Designing a nanobody against a cyclophilin TM1367-like domain

The target, a cyclophilin TM1367-like domain-containing protein from Chloroflexota: MTTIRIQIDEIEIYGTLDDSDTANAVVSVFPFSSSFNTWGDEIYFPIPIELDITNGQEVVLEGDIAYWPPGNALCIFYGQTPASRDGEIRAASEVSVIGSIQGDIQVLKSVNKRATINIELS

The starting nanobody: QVQLQESGGGLVQPGGSLRLSCAASGRTDNAESMSWFRQAPGKEREFVATAFFDTSDKFYADSVQGRFTVSRDNAKNTVYLQMNSLKPEDTAVYYCAILDEYSTGGDFSYWGQGTQVTVSS

The predicted pose of the binder on its target:
């Protein structure tokens, strides 16, 4: 288990990543800064690694942190996306869920889409 | 107000191709993305693909990855869905929808009326 700190402008939240091979590869790029995009209540941004899908799932939970191979992207789900159905949160296609946000995920609904996301080991 | 009009549906044999168009008219200044959905009889509407207006990002459902391609023509406010290697399970009414930047979650601001795609021998 690895604790990470995520900062977007004045928003500071923490997450926990598991010990999967995917999570360990993702951790190796931190500290990391990037612009990001949103897709409904999902933040996503490319990261400089290329991994195959592992333990793929389309239905995720609020607060999930996942790796999405088609975009080589790290994703944070904080609500429903355009792909979601009736109470389920869905990614566009399968993701590898590697961790979760700790604390009040709802602060992410007010992010400035032009900000920088910063992630580091905590 | 935005109006969306799909076209290009029809009857095609398995393995064939179709190209759907979704033309947007009206104010699209705040449009973030345009998505394709489909609904077969007796099933829930499902996500097919998304094209973004301000990036080159494109999203596809697993069931269509590698067979369908979404693209856009900003000069005409039009998004296309190129559908190749069509299968009978692709038979559905295809809808386009716009997500604007003020929408929350998966709530789309505007929907088209749909175009029928039928794949049968």
């Amino acid at each position: 288990m690895t604790t990470i700190r995520i900062q977007i402008d004045e928003i500071e939240i923490y997450g926990t990543l598991d010990d999967s091979d995917t999570a360990n590869a993702v951790v190796s790029v931190f500290p990391f800064s990037s612009s990001f995009n949103t897709w409904g209540d999902e933040i996503y941004f490319p990261i400089p690694i290329e991994l195959d899908i592992t333990n793929g799932q389309e239905v995720v939970l609020e607060g999930d942190i996942a790796y999405w191979p088609p975009g080589n992207a790290l994703c944070i789900f904080y609500g429903q996306t355009p792909a979601s159905r009736d109470g389920e949160i869905r990614a566009a296609s399968e993701v590898s869920v590697i961790g979760s946000i700790q604390g009040d995920i709802q602060v992410l609904k007010s992010v400035n889409k032009r900000a920088t996301i910063n992630i580091e080991l905590s | 107000q935005v109006q969306l009009q799909e076209s290009g549906g029809g009857l095609v044999q398995p393995g064939g191709s179709l190209r759907l168009s979704c033309a947007a008219s009206g104010r699209t200044d705040n449009a973030e993305s345009m998505s394709w959905f489909r609904q077969a009889p007796g099933k829930e509407r499902e996500f097919v693909a998304t094209a973004f207006f301000d990036t080159s990002d494109k999203f596809y459902a697993d069931s269509v990855q590698g067979r369908f391609t979404v693209s856009r023509d900003n000069a005409k406010n039009t998004v296309y869905l190129q559908m190749n290697s069509l299968k009978p399970e692709d038979t559905a009414v295809y809808y386009c929808a716009i997500l604007d930047e003020y929408s929350t979650g998966g709530d789309f601001s505007y929907w088209g009326q749909g175009t029928q795609v039928t794949v049968s021998s």

The site combines target strand residues, including W39, Y44 and W68, with loops carrying P82, A92 and K113. At the start, the binder's F47, F52 and F59 gather around target W39, and its F108 rests on target P82. Binder D57 hydrogen bonds to target Y44, and binder E32 forms a salt bridge with target K113. Numbering runs sequentially along each chain and follows no antibody scheme.

Every structure here is a model, and every effect on binding is computed from it rather than measured. Each design makes substitutions in the template, meaning the best binder so far, and is compared with it.

1. The predicted effect of K58T on binding is neutral. Neither lysine nor threonine at this CDR2 position keeps steady contact with the target. A backbone hydrogen bond appears between binder G105 and target D41 without a clear benefit, and the template stays.

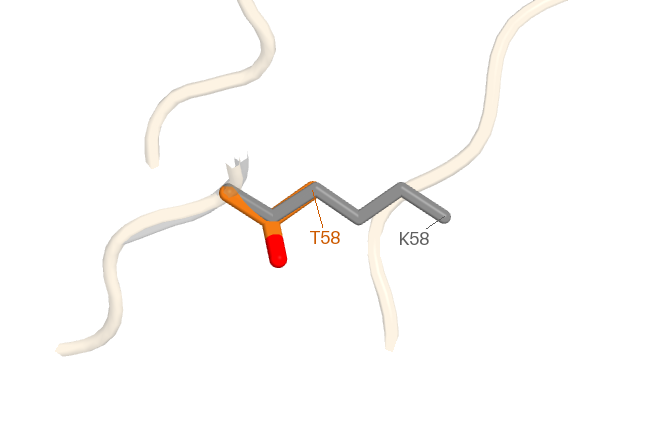
K58T, with no target residue near enough to draw; in the close-ups, old side chains are gray, new ones orange and target residues blue. Dashes in these pictures mark polar contacts in a single prediction; the text follows the consensus of the predictions, so the two can differ.

2. In the T50L and E101S variant, predicted recognition of the target is far poorer. In CDR2, T50 only grazes target W39, and leucine also brushes Y44 and W68. In CDR3, either residue at 101 just skims target K113. The binder shifts, its F47 trading target W39 and A83 for W68 and S93. Leucine may be too bulky here, though the pair cannot be separated. Both are dropped.

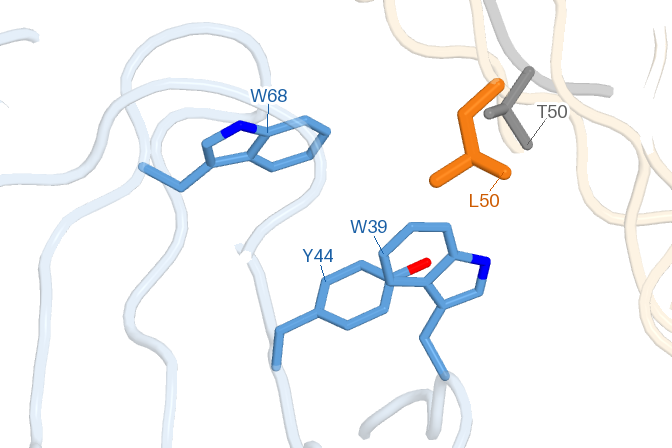
T50L near target W39, Y44 and W68, with the old binder laid onto the new pose.

3. T50I with F108L leaves the binder's modelled hold looser. Isoleucine presses more fully against target W39, but the smaller leucine in CDR3 loses phenylalanine's contact with target P82. The binder shifts again, and its F47 leaves target W39 and A83. Either substitution could be responsible, and neither is kept.

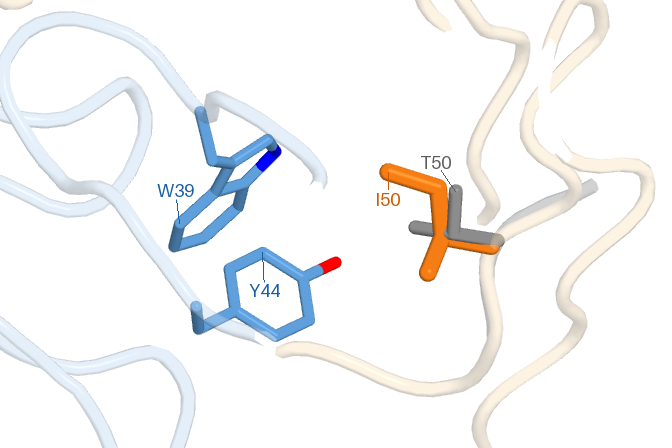
T50I beside target W39 and Y44, with the old binder laid onto the new pose.

4. Consider S33Y, which is predicted to improve binding. This CDR1 serine has no steady partner, whereas tyrosine lies against target W39 and P82 and hydrogen bonds to the G40 backbone. It probably fills unused space, offering a ring to nonpolar surfaces and a hydroxyl to the main chain. Binder T50 also gains a hydrogen bond to target W39, and binder F52 reaches target Y44. This becomes the template.

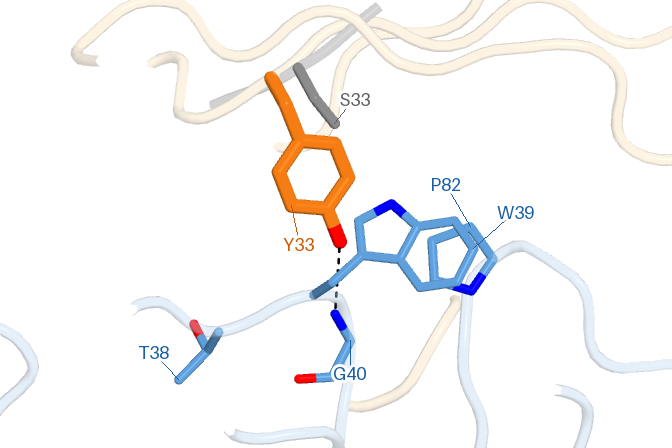
S33Y with target T38, W39, G40 and P82.

5. With F52D, G105K and G106Y, the binder is predicted to underperform the template by a wide margin. No reliable pose emerges, so the new contacts are unknown. In CDR2, F52 normally lies against target W39 and Y44, a surface that should suit aspartate poorly. The CDR3 glycines skim the target around Q80, where large side chains may not fit. The template is unchanged.

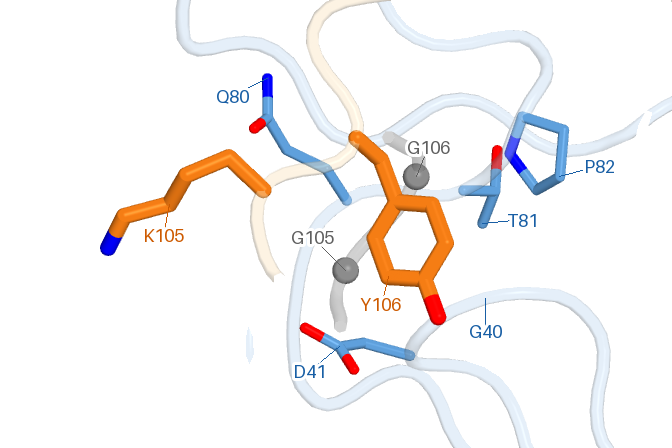
G105K and G106Y with target G40, D41, Q80, T81 and P82.

6. Combining Y33D, F52G and F108R is likely a major setback, and the model cannot place the binder with confidence. Each substitution removes a ring that touches target W39 or P82, leaving either a charge or no side chain. Lost nonpolar contact is a plausible cause, though the blame cannot be divided. None is kept.

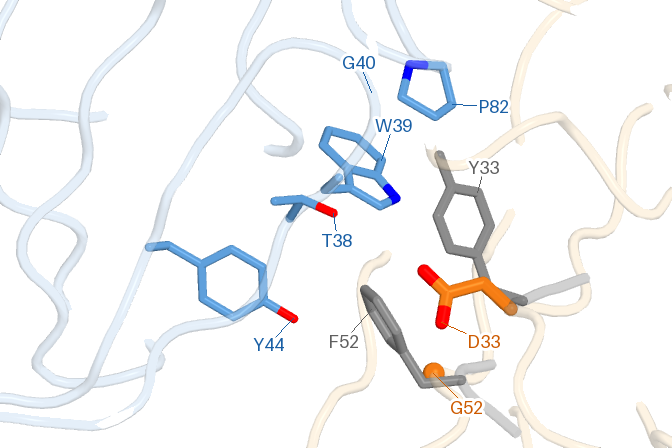
Y33D and F52G with target W39, G40, Y44 and P82.

7. The predicted effect of E32Q, T50W and D57M is a large reduction in binding, again without a dependable pose. Glutamine lacks the charge that pairs with target K113, tryptophan is far larger than the threonine bonded to target W39, and methionine cannot replicate aspartate's hydrogen bond to target Y44. Any of these could matter, and all are discarded.

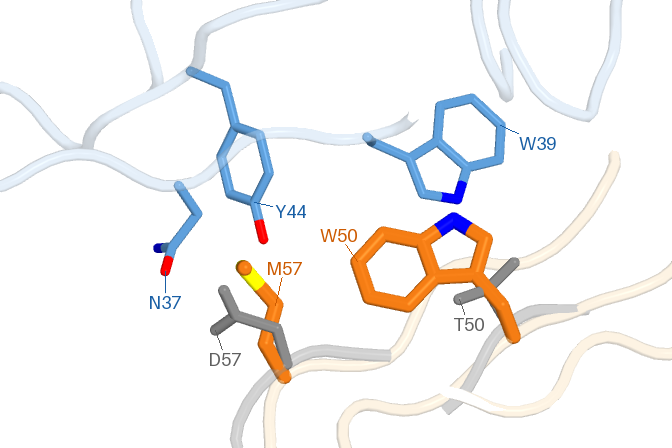
T50W and D57M near target N37, W39 and Y44, with the variant laid onto the earlier design's pose.

8. In the T104S variant, predicted recognition is about equal to the template's. Neither residue at this CDR3 position steadily touches the target, so losing a methyl group seems to matter little. The template keeps its threonine.

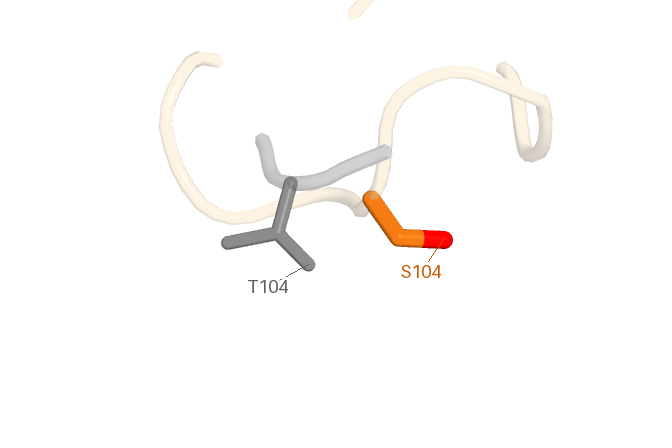
T104S, with no target residue close enough to draw.

9. Together, E32D, L99G and T104S leave the modelled hold tighter. The shorter aspartate in CDR1 keeps the salt bridge to target K113 while giving up glutamate's packing against it. CDR3 positions 99 and 104 have no steady target contact before or after. T104S alone was neutral, which points toward the other substitutions, but the contacts do not explain the gain. All three enter the template.

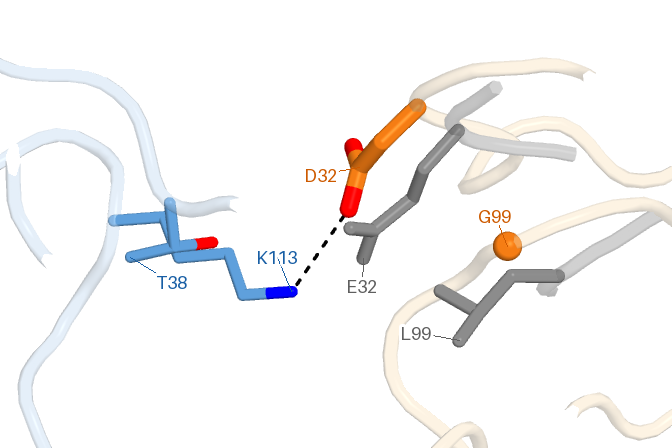
E32D and L99G, with target T38 and K113.

10. Consider S35M with G105H, a pair predicted to worsen binding sharply. Binder position 35 goes from grazing target W39 to leaning on P82. Histidine, where glycine only skimmed the surface, meets target Q80 and S84 and forms a backbone hydrogen bond with T81. However, binder T50 loses its bond to target W39, and binder D57 stops packing against target Y44 while gaining a bond to N37. The added bulk may disturb the central fit. Neither is kept.

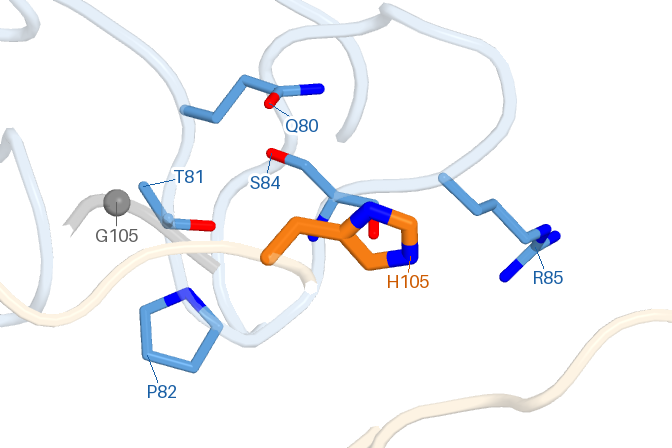
G105H near target Q80, T81, P82 and S84, with the old binder laid onto the new pose.

11. With D57Y, the binder is expected to fall far short of the template. This CDR2 aspartate both touches and hydrogen bonds to target Y44. Tyrosine still touches Y44, reaches target P46 and G71, and bonds to the G71 backbone, but the bond to Y44 is gone. Broader contact apparently cannot replace a compact polar partner, so D57 stays.

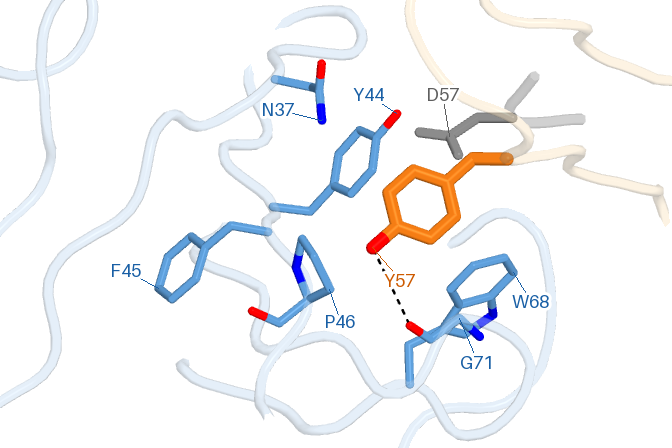
D57Y with target N37, Y44, P46 and G71.

12. Y33S with F108Y is likely a large setback. Serine gives up the contacts with target W39, G40 and P82, while tyrosine at binder position 108 still rests on P82. Given design 4, losing Y33 is the likelier cause, although a cost from the new hydroxyl at 108 cannot be excluded. Both are rejected.

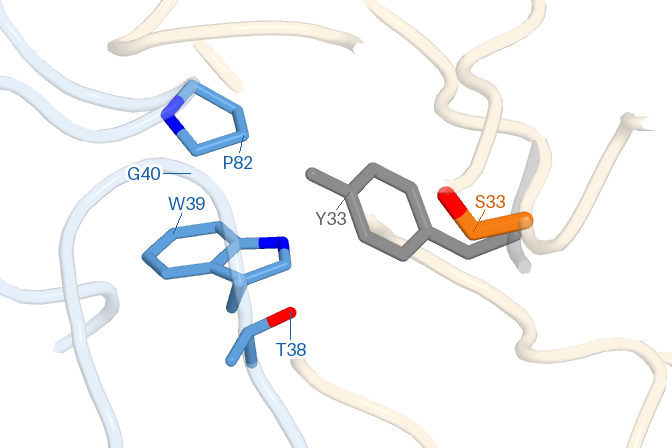
Y33S with target T38, W39, G40 and P82.

13. The predicted effect of D57A is a reduction in binding. Alanine still touches target Y44, but its side chain cannot hydrogen bond. A small and a large replacement have now both lost that bond and fared worse, suggesting that aspartate's polar group matters. D57 remains.

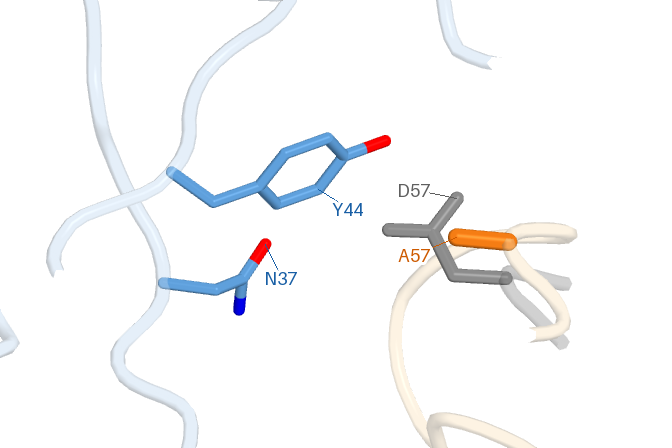
D57A beside target N37 and Y44.

14. In the F59L and S103N variant, predicted recognition is improved. Leucine in CDR2 keeps contact with target W39, W68 and A92 but lets go of Y44. Binder D57 adds a hydrogen bond to target N37, and binder D62 regains one to the target's E94 backbone. A smaller nonpolar residue may let its neighbors settle. Neither residue at CDR3 position 103 steadily touches the target, though an indirect contribution is possible. Both join the template.

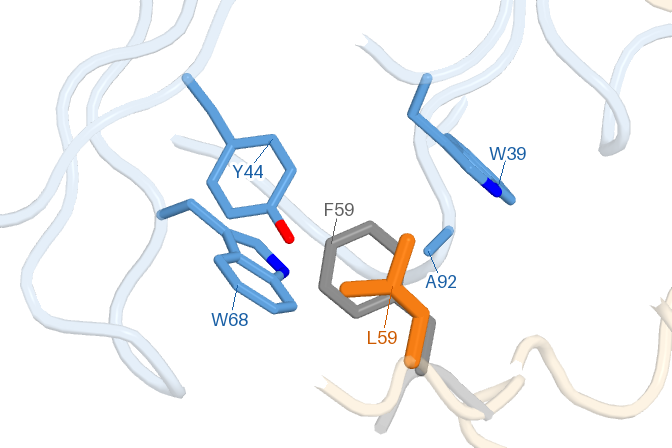
F59L with target W39, Y44, W68 and A92.

15. D32Y leaves the modelled hold about as it was. The salt bridge to target K113 disappears, but tyrosine lies against K113 and T38 and hydrogen bonds to both the side chain and backbone of T38. Binder E101 also gains contact with target K113 and a salt bridge to R114. The exchange appears even, and D32 stays.

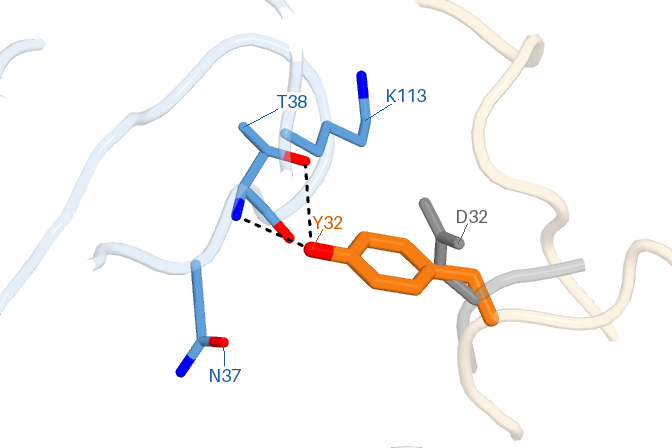
D32Y with target N37, T38 and K113.

16. Consider Y33R, L59Y and G105Y, which together are predicted to weaken binding greatly. The binder's placement becomes uncertain. Arginine replaces the ring between target W39 and P82, a larger polar ring replaces the leucine beside target W68, and bulk arrives where the binder's G105 backbone bonds to target D41. Their individual effects are unknown, and none is retained.

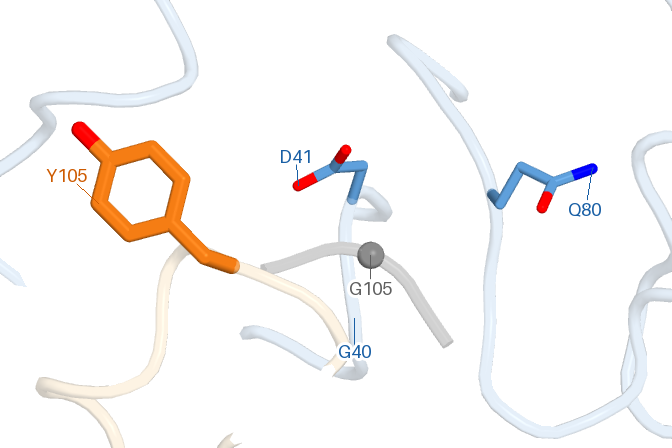
G105Y near target G40, D41 and Q80, with the variant laid onto the earlier design's pose.

17. With L59Q, the binder is predicted to underperform the template. Glutamine touches the same target residues, W39, W68 and A92, and binder F47 even gains contact with target P82. The likely cost is chemical: a polar amide gives up water to sit against a largely nonpolar patch. Leucine stays.

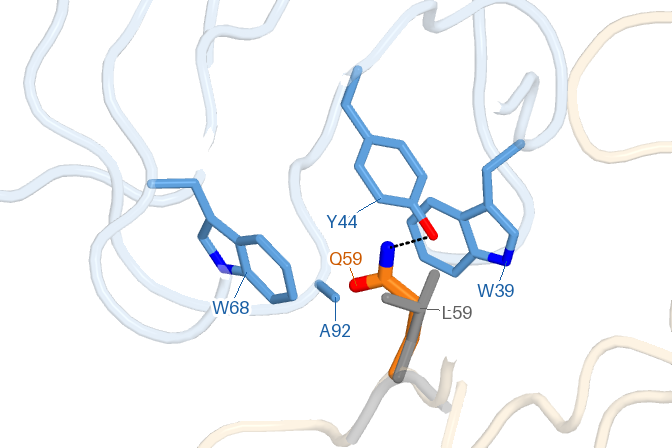
L59Q with target W39, Y44, W68 and A92.

The best binder overall is design 14, which carries E32D, S33Y, F59L, L99G, S103N and T104S. It has a confidently modelled interface and is predicted to bind far better than the starting nanobody.

Its sequence: QVQLQESGGGLVQPGGSLRLSCAASGRTDNADYMSWFRQAPGKEREFVATAFFDTSDKLYADSVQGRFTVSRDNAKNTVYLQMNSLKPEDTAVYYCAIGDEYNSGGDFSYWGQGTQVTVSS

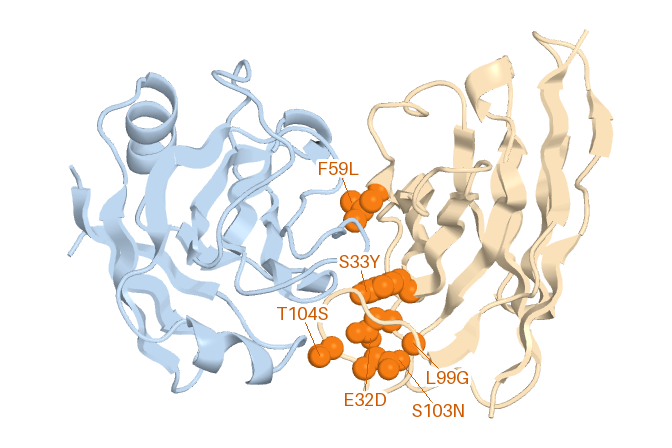
The final complex, with the target pale blue, the binder pale orange and side chains that differ from the start as orange spheres.

The predictions favor a binder that surrounds target W39 with mostly nonpolar side chains. Binder F47, T50, F52, L59 and Y33 all touch it, while Y33, F37 and F108 cover target P82. Tyrosine at 33 is the only gain traced to a single substitution, and position 59 prefers leucine to polar glutamine. Around this core, the models favor aspartate at 57, bonded to target N37 and Y44. Position 32 accepts either an acid paired with target K113 or a tyrosine reaching target T38.

The predictions argue against losing the rings at binder positions 33, 52 and 108, or enlarging T50 and G105, though the evidence for all but position 33 comes only from combined substitutions. They also discourage pursuing extra contacts at the expense of the hydrogen bonds to target W39 and Y44.